A binder for this PadR family transcriptional regulator has to deal with mixed chemistry. The site spans helices, strands and loops, with tyrosines and a tryptophan set among arginines and lysines, so apolar packing and charge pairing must be arranged side by side. The starting design, a 71-residue minibinder, meets it with helices 1 and 3. The structures and binding effects described here are all computed, not measured.

Target: MRNEETGGDPKFEKNLISGIISLILLAITEKSKEPLYGYRIWKEMEARENGKVSLKQGTIYPVLRTLQKEGLLESEIRASESGPARKYYWITAKGKGTLKIWKESWYNTRDFVESILGGETHE

Starting binder: RPLTEEEQDAVDEMALRVYGSARGESFRRAARRAGLTDEEIQAELAARAEEFVREGYEVEDLEEFAERYLQ

This is the structural model for those sequences.
Amino acid sequence: MRNEETGGDPKFEKNLISGIISLILLAITEKSKEPLYGYRIWKEMEARENGKVSLKQGTIYPVLRTLQKEGLLESEIRASESGPARKYYWITAKGKGTLKIWKESWYNTRDFVESILGGETHE
Amino acid sequence: RPLTEEEQDAVDEMALRVYGSARGESFRRAARRAGLTDEEIQAELAARAEEFVREGYEVEDLEEFAERYLQ
């Protein structure tokens, strides 16, 4: 008999993703062939999330502003023929260099965490 | 008249916050029943957020936005 479960731990999951959200957003903009506005950036995240991350749409905007302030993204207000004006973001050369460094840090962190948890066949 | 960059930041932030909120989810569900796509729904919320900001309301007033603009 299994216990009735309420699902995962949304608070822990939110905290975990919040620590790497800058990496995620920067990577999304780097992979895009075009500038993206906030809703589109969120949709790219949502498509890969597949319900695994409990992060509200509004939480990415402060991060986008920070990335822009640090020079990792640039932005421009663009009018649309069929929709409202929106702020569009794209990665800078500095942002691409920073992303490369952050990816390496992420892989090292991932490997460290896995070594502690013993999630491989060696556990 | 064009919004300032600061006003556009507020509009974009409000629209995104509302889209993901409980009140925004209810709005999206109703709009989908009426045949709107998610892109059309987001565009409508962005337009309403622009009106909200032009009226001088603050982006932190999600409850006020929902009361006035998600009827």
């Amino acid at each position: 008999m299994r216990n009735e479960e309420t699902g995962g731990d949304p608070k822990f999951e939110k905290n975990l993703i919040s620590g790497i959200i800058s990496l995620i957003l920067l990577a999304i903009t780097e992979k895009s062939k075009e500038p993206l506005y906030g809703y589109r950036i969120w949709k790219e995240m949502e498509a890969r999330e597949n319900g695994k991350v409990s992060l509200k749409q509004g939480t990415i905007y402060p991060v986008l502003r920070t990335l822009q302030k640090e020079g990792l993204l640039e932005s421009e207000i663009r009018a649309s023929e069929s929709g409202p004006a929106r702020k569009y973001y794209w990665i800078t050369a500095k942002g691409k260099g920073t992303l490369k460094i952050w990816k390496e840090s992420w892989y090292n962190t991932r490997d460290f965490v896995e070594s502690i948890l013993g999630g491989e066949t060696h556990e | 008249r064009p919004l300032t960059e600061e006003e556009q930041d507020a509009v974009d932030e409000m629209a995104l916050r509302v889209y993901g909120s409980a009140r925004g989810e209810s709005f999206r569900r109703a709009a989908r029943r009426a045949g709107l796509t998610d892109e059309e729904i987001q565009a409508e919320l962005a337009a309403r957020a622009e009106e909200f900001v032009r009226e001088g309301y603050e982006v932190e007033d999600l409850e006020e936005f929902a009361e006035r603009y998600l009827q």

Edits are always in the binder, and each mutant is compared with the parent sequence, the best design up to that point.

In p.Gln8Glu + p.Gly20Asp, two helix 1 positions become acidic. Gln8 packs on the target's Ile77 and Ala85 and hydrogen-bonds to the Ala85 backbone, while Gly20 grazes target Gln57. Engineered into the parent, the pair greatly loosens predicted binding. No reliable pose emerges, though a carboxylate plausibly suits Gln8's apolar neighbours poorly.

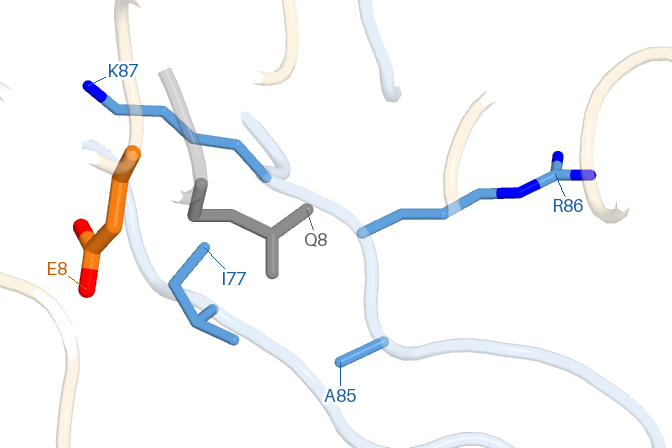
The p.Gln8Glu edit beside target Ile77, Ala85 and Lys87, with the old side chain gray, the new one orange and target residues blue. Each close-up shows one of several predicted models, with close polar atoms joined by dashes; the discussion ignores those that don't recur across predictions.

The mutant p.Asp9Trp + p.Glu39Tyr trades acids for aromatics. Asp9 salt-bridges to target Lys87 and both packs on and hydrogen-bonds to Tyr61; Glu39, in helix 3, hydrogen-bonds to target Tyr37. Computed binding is far weaker, with no dependable pose. Tryptophan cannot pair with lysine as aspartate does, which may contribute.

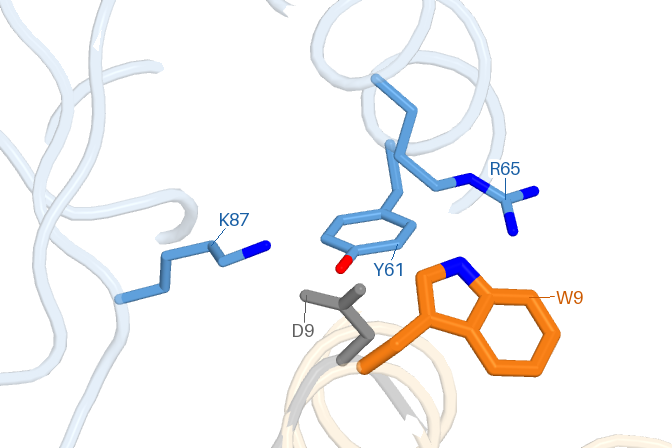
The p.Asp9Trp edit overlaid on the parent pose, near target Tyr61, Arg65 and Lys87.

With p.Asp9Glu + p.Asp12His, position 9 lengthens and Asp12, which packs on target Tyr61 and hydrogen-bonds to the Lys87 backbone, loses its charge. Against the parent, the predicted advantage goes heavily to the parent. The pose is uncertain; either acid's geometry could matter.

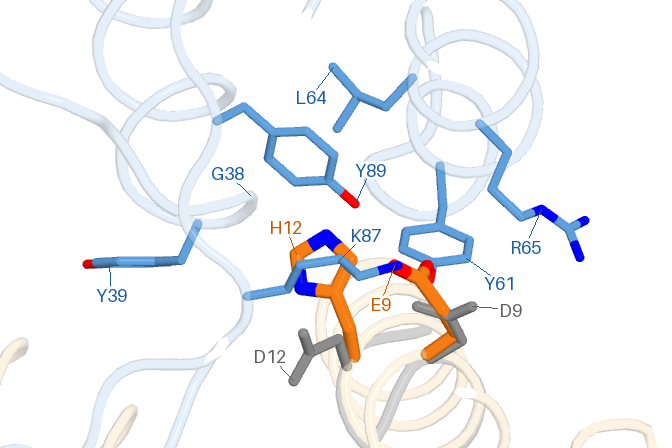
The p.Asp9Glu + p.Asp12His edits overlaid on the parent pose, near target Tyr61, Arg65 and Lys87.

In helix 3, p.Gln42Arg + p.Ala43Glu replaces a glutamine that packs on target Tyr39 and hydrogen-bonds to Arg86, and an alanine that brushes target Pro84 and Arg86. These edits sharply loosen modelled binding and leave placement unresolved. An arginine facing Arg86 could be repelled.

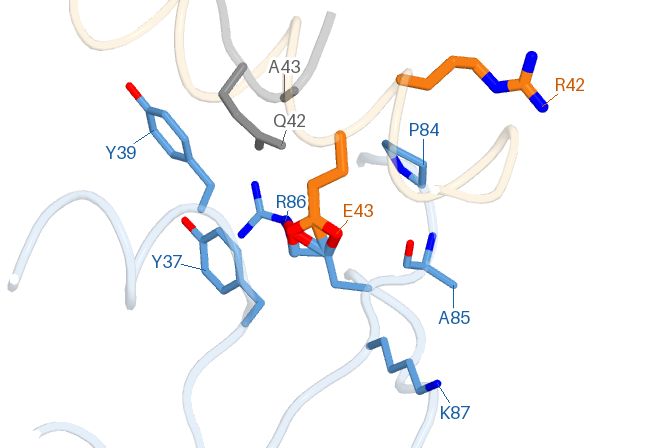
The p.Gln42Arg + p.Ala43Glu edits near target Tyr39, Pro84 and Arg86.

For p.Leu16Asp + p.Asp38Leu, the outgoing residues are Leu16, packed on target Gln57 and Ile60, and Asp38, only skimming target Tyr39 and Lys43. The calculation gives weaker binding and no trustworthy pose. Burying a charge where leucine sat is the likelier cost.

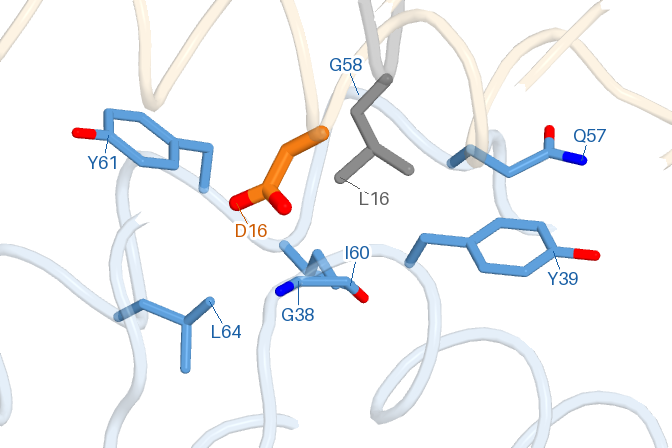
The p.Leu16Asp edit overlaid on the parent pose, near target Gln57, Ile60 and Tyr61.

The mutant p.Glu5Pro + p.Asp9Arg replaces both acids that salt-bridge to target Lys87. The predicted comparison favors the parent by a wide margin. Without a firm pose I can only infer why: the pair removes two ion pairs, brings a positive charge toward lysine and puts proline in a helix.

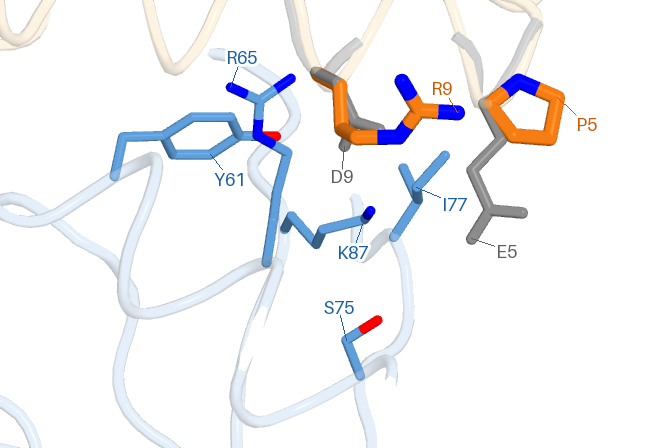
The p.Glu5Pro + p.Asp9Arg edits overlaid on the parent pose, near target Arg65, Ile77 and Lys87.

In p.Gln8Leu + p.Asp38Phe, hydrophobic residues replace the glutamine on target Ile77 and Ala85 and the peripheral aspartate near Lys43. The edits loosen predicted binding. No convincing pose remains to show which is responsible.

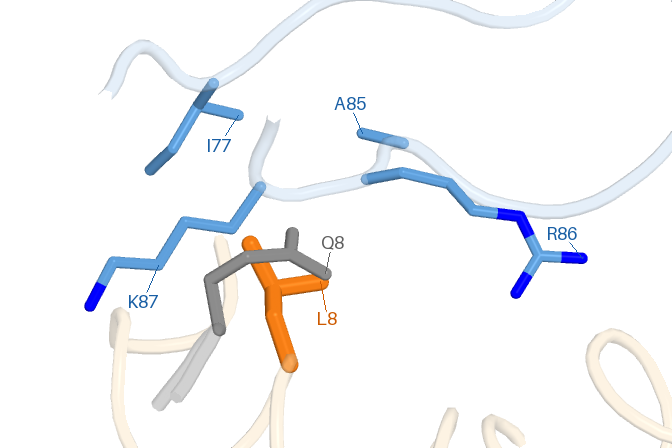
The p.Gln8Leu edit near target Ile77, Ala85 and Lys87.

The mutant p.Gln8Ala + p.Gln42Glu trims that same glutamine and charges the one lying against target Tyr39 and Arg86. Computed binding is tighter, and this becomes the parent sequence. Ala8 still packs on Ile77, while Glu42 keeps Tyr39 and salt-bridges to Arg86, as binder Asp12 now does too. The gain comes despite lost hydrogen bonds to target Ala85, Tyr61 and Tyr37. Charge pairing at Arg86 may help, as may a smaller residue at 8.

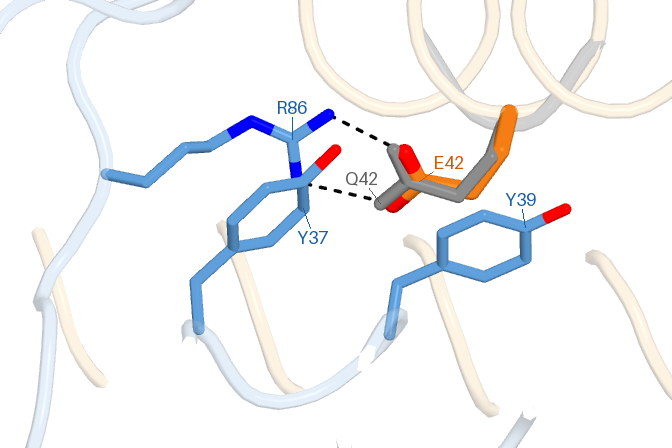
The p.Gln42Glu edit near target Tyr37, Tyr39 and Arg86.

With p.Glu13Pro + p.Glu39Asp, the edits fall on Glu13, which packs on target Tyr61 and salt-bridges to Arg65, and Glu39, now barely reaching target Tyr39. The modelled advantage lies with the parent. Asp39 gains packing and a hydrogen bond with Tyr39 and a salt bridge to target Arg40. Pro13 keeps only the Tyr61 contact, however, and probably strains helix 1.

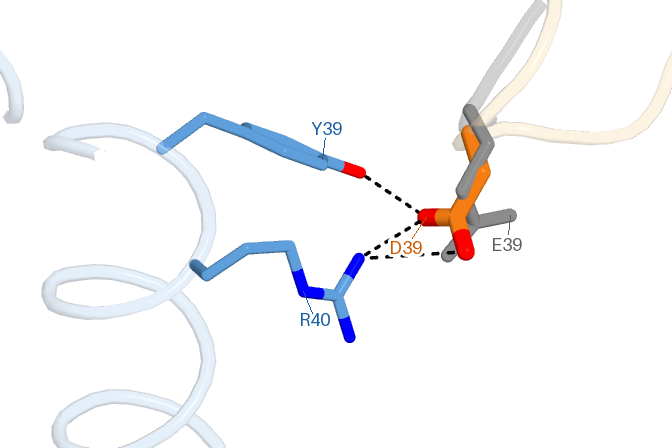
The p.Glu39Asp edit near target Tyr39 and Arg40.

In p.Asp38Gly + p.Ala46Gln, the peripheral aspartate loses its side chain and Ala46, resting on target Pro84, grows. Together they loosen predicted binding. Gly38 makes no lasting contact and Gln46 reaches both Pro84 and Arg86, but binder Asp12 loses its Arg86 salt bridge and Lys87 backbone bond. The added contact may not repay that.

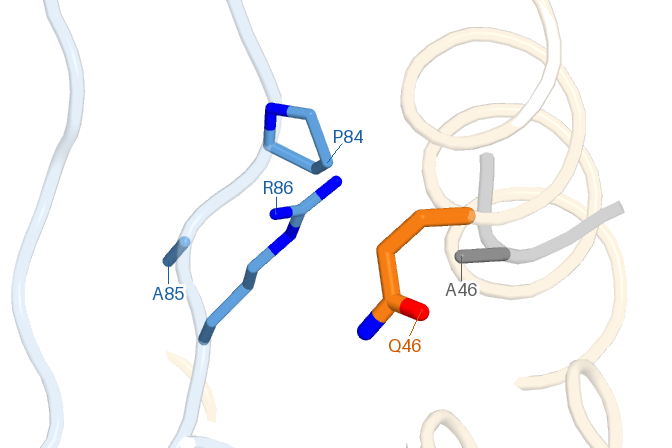
The p.Ala46Gln edit near target Pro84, Ala85 and Arg86.

The mutant p.Leu16Tyr + p.Asp38Tyr puts rings at the peripheral position 38 and at Leu16, now nestled among target Trp42, Gln57, Ile60 and Tyr61. Computed binding is much weaker, without a settled pose. Tyrosine may be too large for a recess that fits leucine.

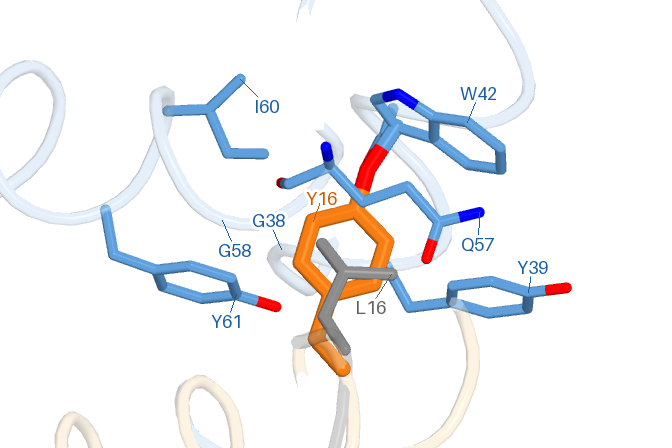
The p.Leu16Tyr edit near target Trp42, Gln57, Ile60 and Tyr61.

In p.Leu16Val + p.Ala46Gln, that leucine shrinks and the alanine on target Pro84 again grows. Prediction gives the advantage to the parent. Val16 touches target Tyr39, Trp42, Gln57 and Tyr61 but misses Ile60, and Gln46 packs on Pro84. Valine may underfill the recess, although both mutants carrying Gln46 lose the Asp12 salt bridge to target Arg86, so the blame stays open.

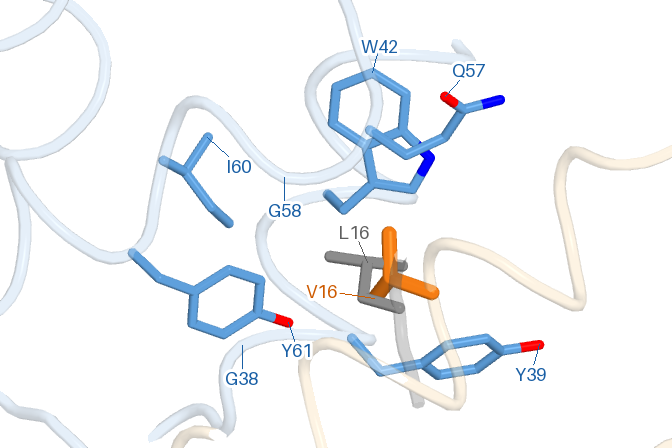
The p.Leu16Val edit near target Tyr39, Trp42, Ile60 and Tyr61.

The mutant p.Glu13Gln + p.Ala47Val neutralizes the acid on target Tyr61 and Arg65 and enlarges an alanine just touching target Pro84. It loosens modelled binding. Val47 packs on Gly83 and Pro84, but Gln13 loses the salt bridge and hardly meets Tyr61. Like Pro13, it suggests that glutamate suits this spot.

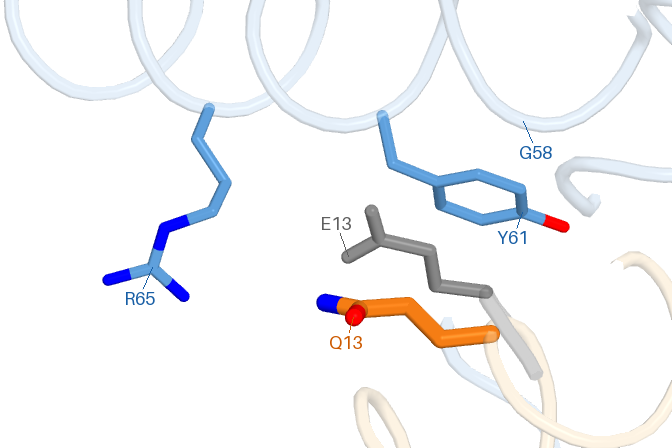
The p.Glu13Gln edit near target Gly58, Tyr61 and Arg65.

For p.Thr4Leu + p.Glu39Ile, both old contacts are marginal: loop residue Thr4 with target Ile77, and Glu39 with target Tyr39. Computed binding is essentially unaltered, and the parent stays. Leu4 only grazes Ile77 and Ile39 only grazes target Ser82, so presumably little hydrophobic surface is buried.

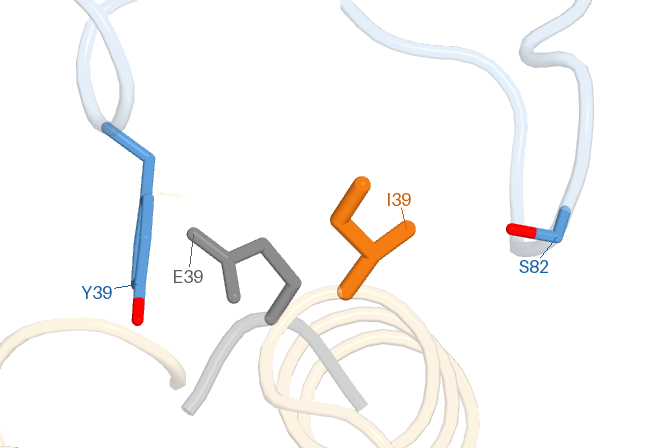
The p.Glu39Ile edit near target Tyr39 and Ser82.

In p.Asp9Glu + p.Asp12Ile, the edits replace Asp9, paired with target Lys87, and Asp12, which engages target Tyr61, Arg86 and the Lys87 backbone. The predicted advantage is strongly the parent's, and the mutant has no credible pose. Isoleucine cannot make those polar contacts, but Glu9 accompanies both edits of position 12, so their effects cannot be separated.

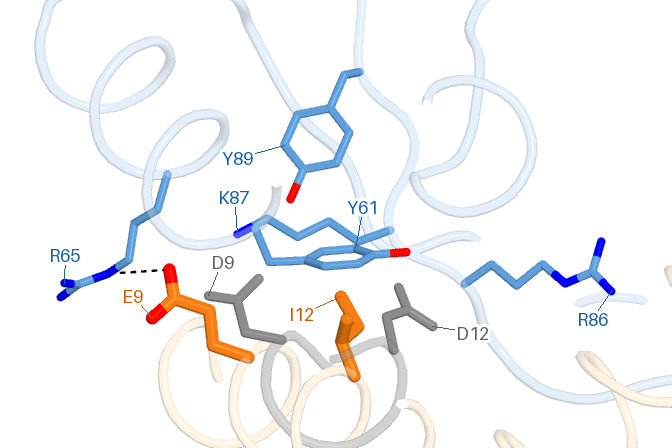
The p.Asp9Glu + p.Asp12Ile edits near target Tyr61, Arg86 and Lys87.

With p.Glu42His + p.Ala43Gly, the changes fall on the glutamate against target Tyr39 and Arg86 and the alanine now packed on target Ser82. The pair tightens predicted binding and is carried forward. His42 packs on Tyr39 and hydrogen-bonds to Arg86, so a negative charge here seems dispensable. Gly43 lightly contacts the target's Ser82 loop, perhaps letting helix 3 settle. Binder Glu5 gains a hydrogen bond to Gln68, and Asp9 bonds to Tyr89 and takes over Arg65 from Glu13. Asp12 loses its Lys87 backbone bond, so that loss alone is a poor explanation for earlier setbacks.

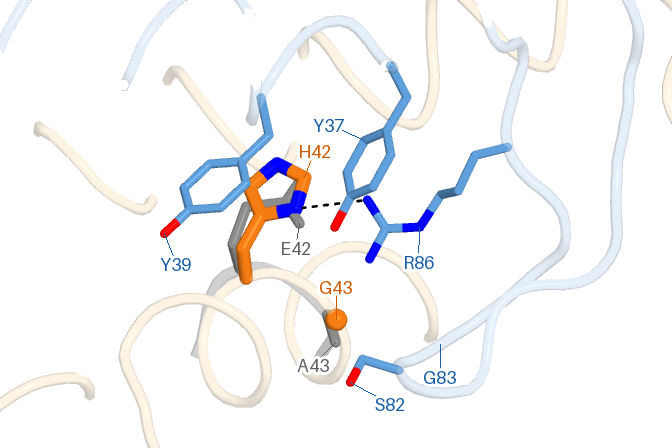
The p.Glu42His + p.Ala43Gly edits near target Tyr39, Ser82 and Arg86.

The mutant p.Tyr19Phe + p.Gly20Tyr alters Tyr19, by now only brushing target Tyr39 and Lys43, and Gly20, which skims target Gln57. Computed binding is tighter, and both edits are kept. Phe19 has no persistent contact, whereas Tyr20 packs on target Trp42, Glu46 and Gln57 and hydrogen-bonds to Lys43 and Glu46. A ring with a polar tip probably suits this mixed patch, where the aspartate tried earlier would offer little packing and could be repelled by Glu46. Neither edit is tested alone.

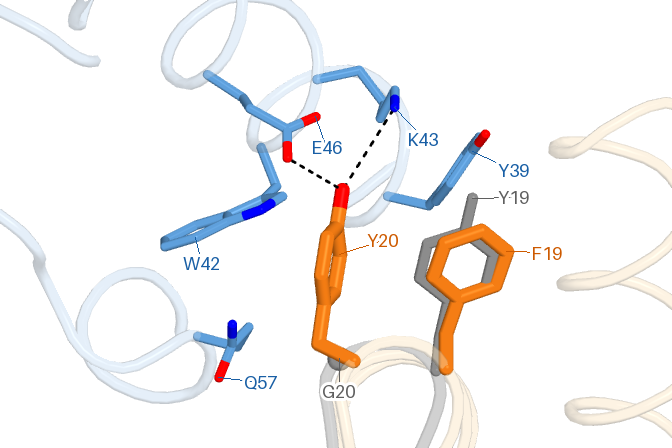
The p.Tyr19Phe + p.Gly20Tyr edits near target Trp42, Lys43, Glu46 and Gln57.

That mutant is the best of the run, with a confidently modelled interface and far better predicted binding than the start. It carries p.Gln8Ala + p.Tyr19Phe + p.Gly20Tyr + p.Gln42His + p.Ala43Gly.

Final binder: RPLTEEEADAVDEMALRVFYSARGESFRRAARRAGLTDEEIHGELAARAEEFVREGYEVEDLEEFAERYLQ

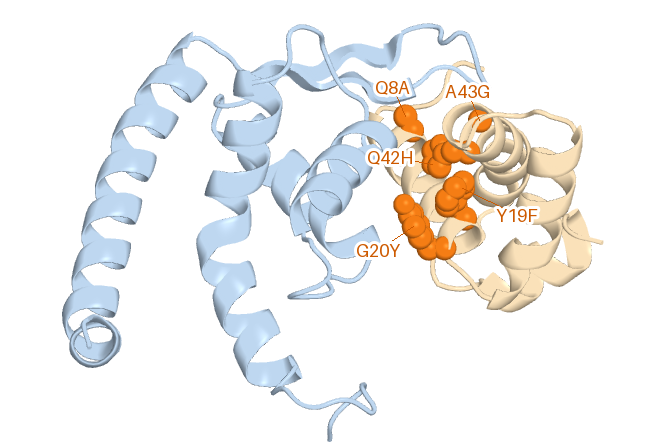
The final complex, with the target pale blue, the binder pale orange and side chains that differ from the start as orange spheres.

The predictions favor a helix 1 that presents acids first and packing residues further along. Binder Glu5, Asp9 and Asp12 pair with the target's Lys87, Arg65 and Arg86, and Glu13 lies on Tyr61. Position 8 does well with a small side chain against target Ile77, position 16 with leucine against Trp42 and Tyr61, and position 20 with tyrosine reaching Trp42, Lys43 and Glu46. In helix 3, they favor a residue at 42 that can pack on target Tyr39 and accept a hydrogen bond from Arg86, with small residues at 43 and 46 beside the Pro84 loop. Since every edit comes paired, the warnings are provisional: avoid replacing Asp9 or Asp12, charging or resizing Leu16, putting proline in helix 1, or aiming arginine at the target's basic residues. Extra hydrophobic bulk at peripheral positions 4, 38 and 39 shows no predicted benefit.